An aspartate on one strand of the target, Peptidase S1 from Alphaproteobacteria, places a negative charge among the tyrosines, isoleucine and short loops of the binding site. Facing it is a 64-residue helical minibinder. All structures and outcomes here are computed, so any claim about binding is a prediction that no experiment has checked.

Target sequence: MACPDYRLYGTEYSFSGQQAYQAIGFPVAAGGSSRLSSCGIRFLSDTGDGYVTQAPDFTFTINKLSGYQLEFRVESECDAVLVINTGDANWYYDDDDAGNIDPQIRLTRPSEGIYDVWIGTYDGKTCSARLIVETF

Starting binder sequence: QFDFTLFEDNEEFRRELRALVAEYRSGGMSRPEFQRAFKALAYANYGPPPNFDLDEVIRAVEAA

Computed backbone of the complex, before any changes:
Amino acid sequence: MACPDYRLYGTEYSFSGQQAYQAIGFPVAAGGSSRLSSCGIRFLSDTGDGYVTQAPDFTFTINKLSGYQLEFRVESECDAVLVINTGDANWYYDDDDAGNIDPQIRLTRPSEGIYDVWIGTYDGKTCSARLIVETF
Amino acid sequence: QFDFTLFEDNEEFRRELRALVAEYRSGGMSRPEFQRAFKALAYANYGPPPNFDLDEVIRAVEAA
Repeated sequence: MACPDYRLYGTEYSFSGQQAYQAIGFPVAAGGSSRLSSCGIRFLSDTGDGYVTQAPDFTFTINKLSGYQLEFRVESECDAVLVINTGDANWYYDDDDAGNIDPQIRLTRPSEGIYDVWIGTYDGKTCSARLIVETF
Repeated sequence: QFDFTLFEDNEEFRRELRALVAEYRSGGMSRPEFQRAFKALAYANYGPPPNFDLDEVIRAVEAA
């Protein structure tokens, strides 16, 4: 049974907090067959479920984040889920169960470095999505 | 919050992590390089794993 594994690389991108101020979009197929509730992950946000791939969809290296908040959000027509593992190995989760609000995770004191990101679906179906990374 | 109890019974993890922290503090690796090495070490010991506060882990390793 496979679980999200940040030792594997997603598609790699590097950028600065200033570059993400313009909001950077990444097309992605949301989905996967690894069920989050089966994996014993303790999220710092609320607990939740969904299906992701084993490898991240993206592995970001983000620098020059001092003075910025860092936001990841997913635009999709399906019940998407968003999972992040940070350079501190901390796990975050959000879904879109609140009245068509797409998944969003906003870090108020983002650590510089690596962000591994999975975009999955609550029901295990695959759908087209767009990941948006933006600083404020 | 850092869960220090995952540390207490794993002398090998602490020893290896101390070596990584020393290399990082000396300028021998970049922050992303350190993070990747740390995350791989944590995964090897705990699987898809505990939450850490990396700055707190570094200080705890250096204090011991």

The binder's third helix lies across the site and presents K39 to that aspartate, the target's D116. The loop after this helix runs alongside the target's R42, N90 and W91. Each mutant is built on the best design so far, the current lead, and compared with it.

The first mutant has two mutations in the third helix, P to I at position 32 and A to N at position 44. P32 rests against the target's T61 and I114, while A44 has no lasting contact. Predicted affinity rises sharply, and this becomes the current lead. I32 keeps both contacts and adds the target's G113, and N44 hydrogen-bonds to its R7. The binder's Y43 and P48 also gain contacts, though its R31 loses its hydrogen bonds. A larger hydrophobic side chain and a new polar contact could each help, and their shares cannot be separated.

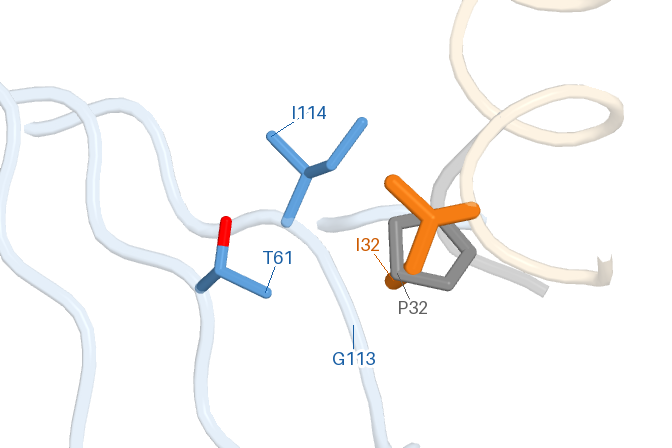
P to I at position 32 beside the target's T61, G113 and I114, with the old side chain in gray, the new one in orange and target residues in blue. In every panel, a dashed line is a polar contact in that particular model; a bond that most other predictions lack is treated as absent in the text.

Next come R to K at position 36 and F to W at position 38, in the same helix. R36 hydrogen-bonds to the target's Y9 and packs against Y9 and I114, whereas F38 only grazes its D88 and A89. This mutant is a much poorer predicted binder. K36 retains the packing without the hydrogen bond, and W38 bonds to the backbone of the target's D88. Farther away, the binder's Y43 loses the target's P4, and its P49 loses a backbone bond to W91. The bulky indole may shift the binder, but either mutation could be responsible on this evidence.

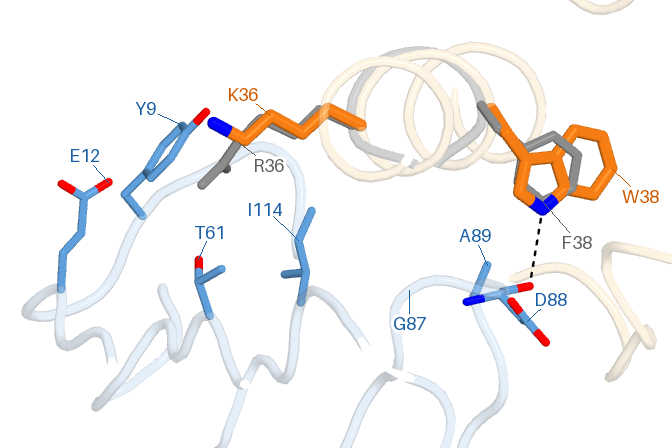
R to K at position 36 and F to W at position 38, with target residues including Y9, D88, A89 and I114.

Now consider K to Q at position 39. Besides its salt bridge with D116, the lysine hydrogen-bonds to the target's N85 and the backbone of T86, and packs against Y6, G87 and A89. The mutation is expected to reduce affinity. Glutamine still reaches N85, Y6 and A89, but gives up the salt bridge, the T86 bond and the G87 contact. The binder's R36 pairs with D116 instead and lets go of Y9. The likely lesson is that this spot favors a long, positively charged side chain, which a neighbor cannot fully replace.

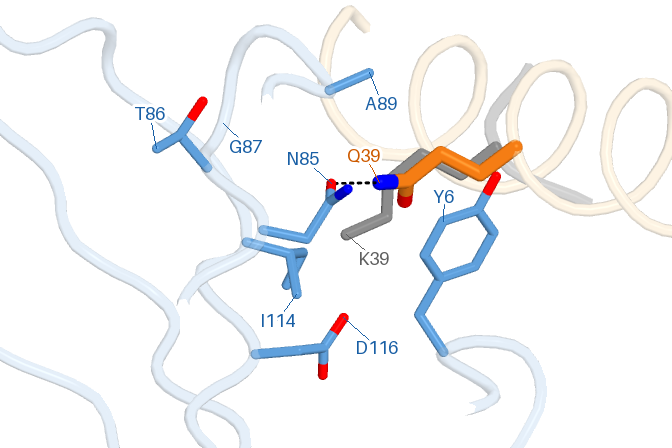
K to Q at position 39 among the target's Y6, N85, T86 and D116.

In the loop after the third helix, the mutation is P to G at position 49. The proline lies against the target's Y6 and W91, and its backbone hydrogen-bonds to W91. The mutant scores above the current lead and replaces it. G49 trades those contacts for a backbone-to-backbone hydrogen bond with the target's R42, while the binder's P48 takes over the bond to W91. Glycine has the amide hydrogen that proline lacks and far more freedom, which probably lets the loop settle against the target's backbone. Elsewhere the binder's R31 regains a bond to the target's E112, and its K39 touches I114, although its Y43 loses P4.

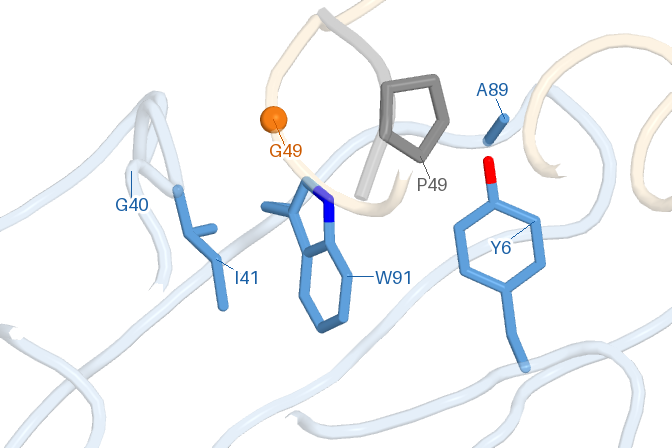
P to G at position 49 near the target's Y6, G40, I41 and W91.

Back on the third helix, Q to I at position 35 is paired with Y to H at position 43. Q35 packs against the target's G87 and I114 and hydrogen-bonds to the backbone of E112 and I114. Y43 covers the target's D5, Y6 and R7. Predicted affinity falls steeply. I35 preserves the packing but cannot make either hydrogen bond, and the binder's R31 also loses E112. The smaller H43 gains a bond to R7 and loses D5. Leaving the target's backbone groups without partners is a plausible cost, though the histidine may contribute too.

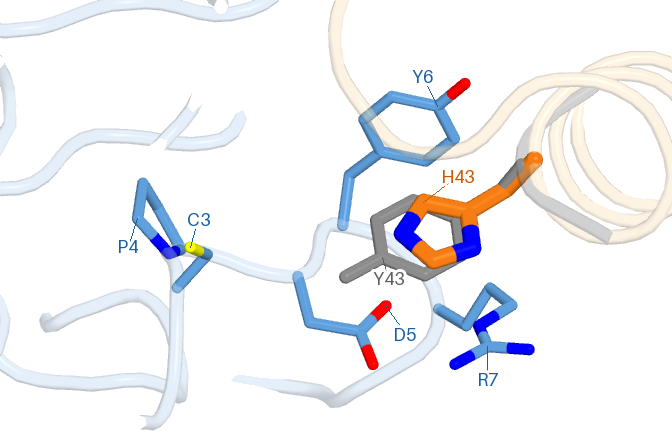
Y to H at position 43 beside the target's D5, Y6 and R7.

The next mutation is N to L at position 51, in the loop. The asparagine hydrogen-bonds to the backbone of the target's R42 and W91 and contacts its L44 and N90. The change is predicted to be deleterious. L51 packs against R42 and L44 but makes neither bond, and the binder's F52 slips off the target's A89. Leucine is close to asparagine in size, so the missing amide, which ties together two stretches of target backbone, is the likely explanation.

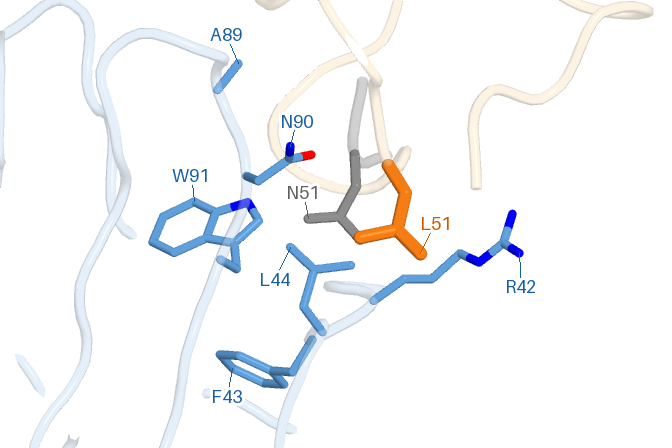
N to L at position 51 among the target's R42, L44, N90 and W91.

Another mutant combines I to V at position 32 with Q to R at position 35. I32 touches the target's T61, G113 and I114, and Q35 bonds to the backbone of E112 and I114. The result scores below the current lead. The shorter valine reaches only I114, while R35 abandons the glutamine's contacts for a salt bridge with the target's D88. That new charge pair apparently does not make up for the lost packing and hydrogen bonds, but the cost cannot be assigned to one mutation.

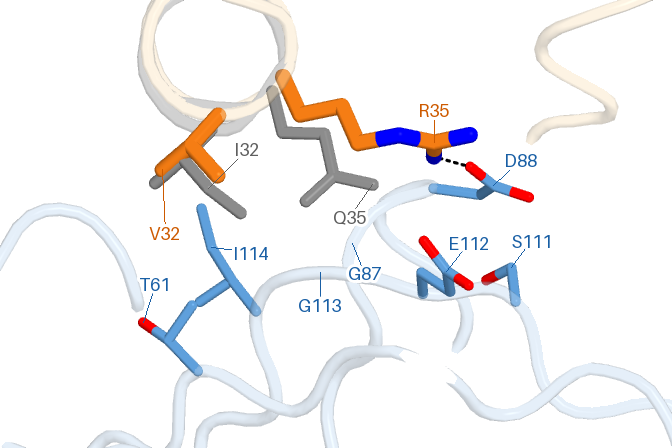
I to V at position 32 and Q to R at position 35, with the target's T61, D88, E112, G113 and I114.

On the second helix we have S to A at position 26, where the serine makes no persistent contact with the target. Predicted affinity is essentially unchanged, and the current lead stays. The alanine makes no contact either, as suits a position away from the interface.

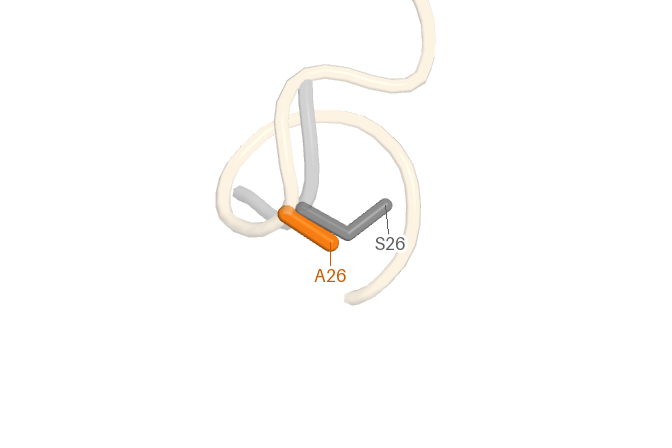
S to A at position 26, with no target residue near enough to draw.

R to K at position 36 now appears alone. As before, the arginine bonds to the target's Y9 and packs against Y9 and I114. The mutation is predicted to be neutral and is not kept. Lysine preserves the packing and drops the hydrogen bond, which therefore seems dispensable. This points to W38 as the main liability in the earlier pair, with the caution that the current lead has since acquired G49.

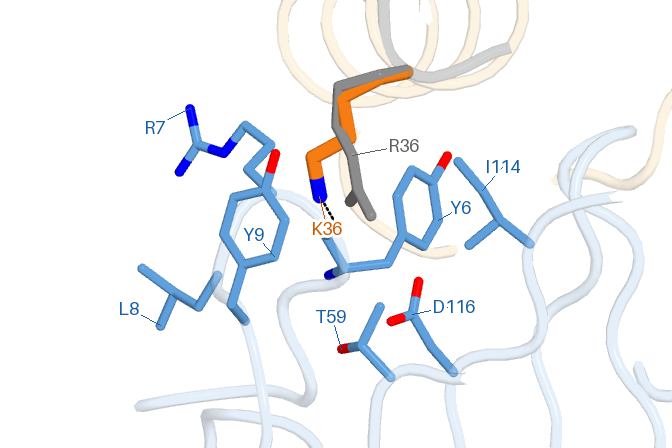
R to K at position 36 near the target's Y9, I114 and D116.

Then comes A to R at position 40, a third-helix residue that just brushes the target's R7. The mutant scores level with the current lead, which is retained. R40 lies against R7, and the binder's Q1 picks up the target's L44. Two positive side chains meet without an evident penalty, perhaps because their charged tips can reach solvent.

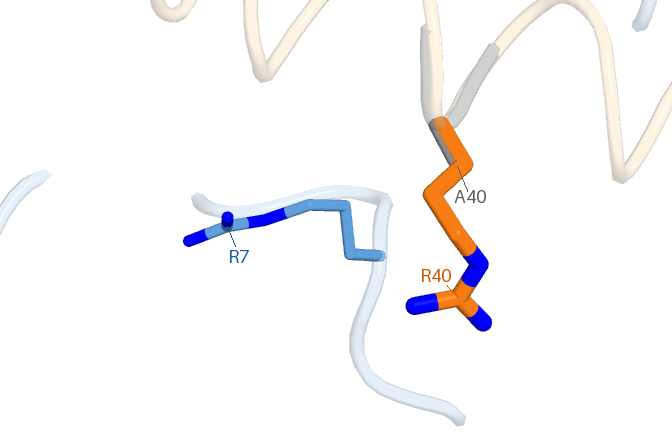
A to R at position 40 beside the target's R7.

R to K at position 18 alters a second-helix residue with no stable target contact. The predicted effect is negligible, so the mutation is left behind. K18 keeps the charge and likewise stays clear of the target. A salt bridge appears between the binder's R36 and the target's E12, without apparent benefit.

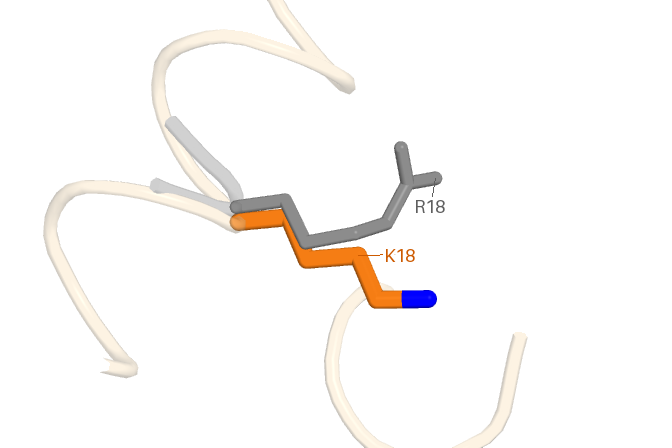
R to K at position 18, which has no target residue close enough to show.

Near the binder's amino terminus, D to Y at position 3 replaces a loop residue that scarcely meets the target's R42. This mutant is neither a better nor a poorer predicted binder, and the current lead stands. Y3 packs against the target's L44, a contact that may be too peripheral to matter.

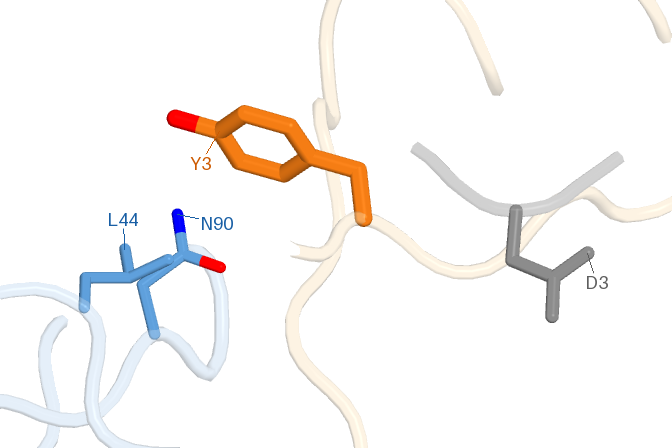
D to Y at position 3 near the target's L44 and N90, with the old binder laid onto the new pose.

With A to E at position 40, we return to the alanine at the fringe of the target's R7. Predicted affinity holds steady, and the alanine stays. E40 packs against R7 without forming a salt bridge. Since opposite charges give the same outcome, this position is probably exposed and insensitive to charge.

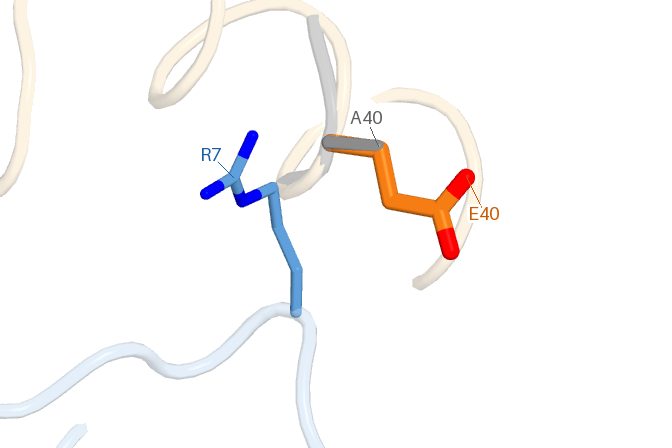
A to E at position 40 next to the target's R7.

The following mutant joins L to M at position 17 with K to R at position 39. L17, on the second helix, has no regular target contact, while K39 bonds to the target's N85, T86 and D116. The pair is expected to leave affinity about the same and is not adopted. M17 remains out of contact. R39 keeps the salt bridge and the N85 bond, loses T86 and I114, and adds a bond to the backbone of the target's Y6. Set beside the glutamine mutant, this suggests that positive charge matters more than which basic residue supplies it.

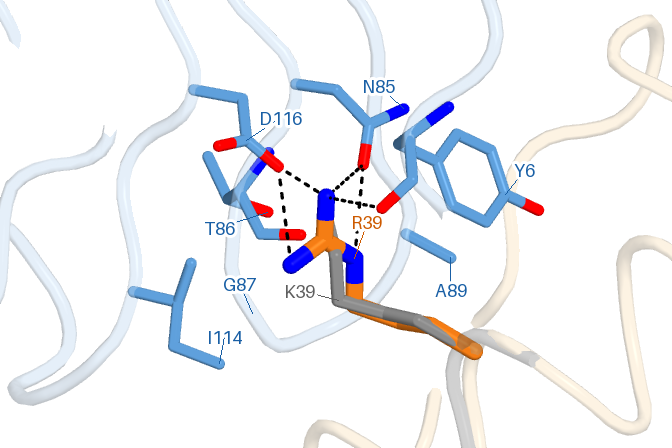
K to R at position 39 among the target's Y6, N85, T86 and D116.

Two aromatic residues change next: Y to F at position 43 and F to M at position 52. Y43 lies over the target's D5, Y6 and R7, and F52 packs against its A89 with a backbone bond to N90. Predicted affinity falls. F43 keeps the tyrosine's contacts. M52 still touches A89, but its backbone now bonds to A89, the binder's D53 bonds to the target's D88 and N90, and its K39 loses A89. The rearranged loop may be the cost, although the contacts give no clear explanation and the lost hydroxyl cannot be excluded.

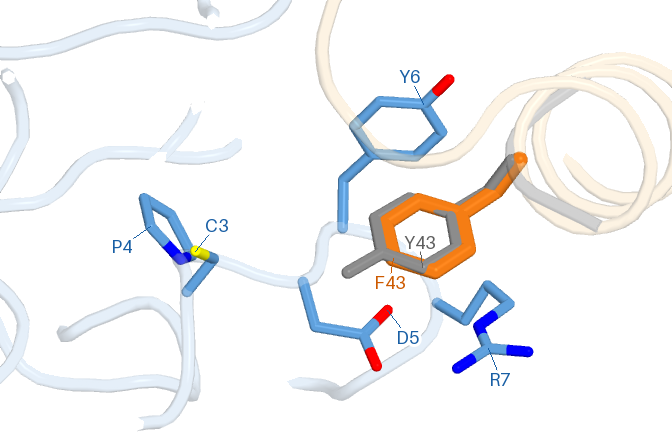
Y to F at position 43 beside the target's D5, Y6 and R7.

Now take N to Y at position 51, again replacing the amide that links the backbone of the target's R42 and W91. The mutant is a poorer predicted binder than the current lead. Y51 maintains the packing against the target's L44 and N90, but both hydrogen bonds disappear, and the binder's F52 again leaves A89. Leucine and tyrosine share these losses, which suggests that nonpolar contact cannot stand in for a compact, well-placed amide.

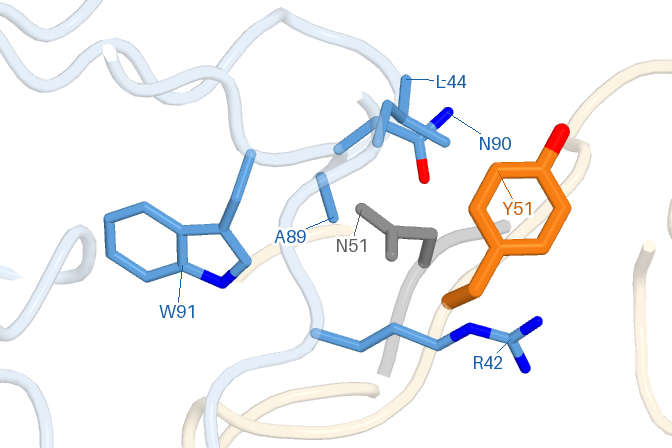
N to Y at position 51 among the target's R42, L44, N90 and W91.

The best design overall carries P to I at position 32, A to N at position 44 and P to G at position 49. It is a much better predicted binder than the start, and its interface is modelled with confidence.

Final binder sequence: QFDFTLFEDNEEFRRELRALVAEYRSGGMSRIEFQRAFKALAYNNYGPGPNFDLDEVIRAVEAA

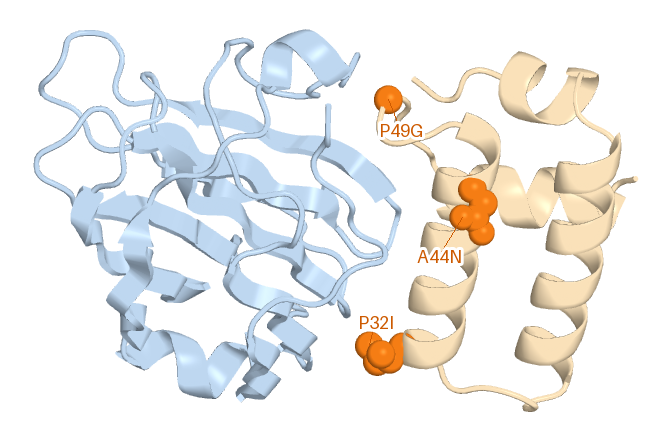
The final complex, with the target in pale blue, the binder in pale orange and the side chains that differ from the start as orange spheres.

For this target, the predictions favor a helix with a long, positive side chain at binder position 39, lysine or arginine, that reaches the target's D116 and N85. They also favor isoleucine at 32 against the target's T61, G113 and I114, glutamine at 35 for the backbone of E112 and I114, tyrosine at 43 over D5, Y6 and R7, and asparagine at 44 for R7, although these four were tested only in paired mutations. In the binder's loop, they favor glycine at 49 and asparagine at 51, both bonding to target backbone, with phenylalanine kept at 52. Position 36 accepts either arginine or lysine, and positions 3, 17, 18, 26 and 40 tolerate the changes tried. The predictions argue against removing the charge at 39, restoring proline at 49 or replacing the amide at 51 with a larger or nonpolar group, and, less directly, against tryptophan at 38 or giving up the backbone bonds made by Q35.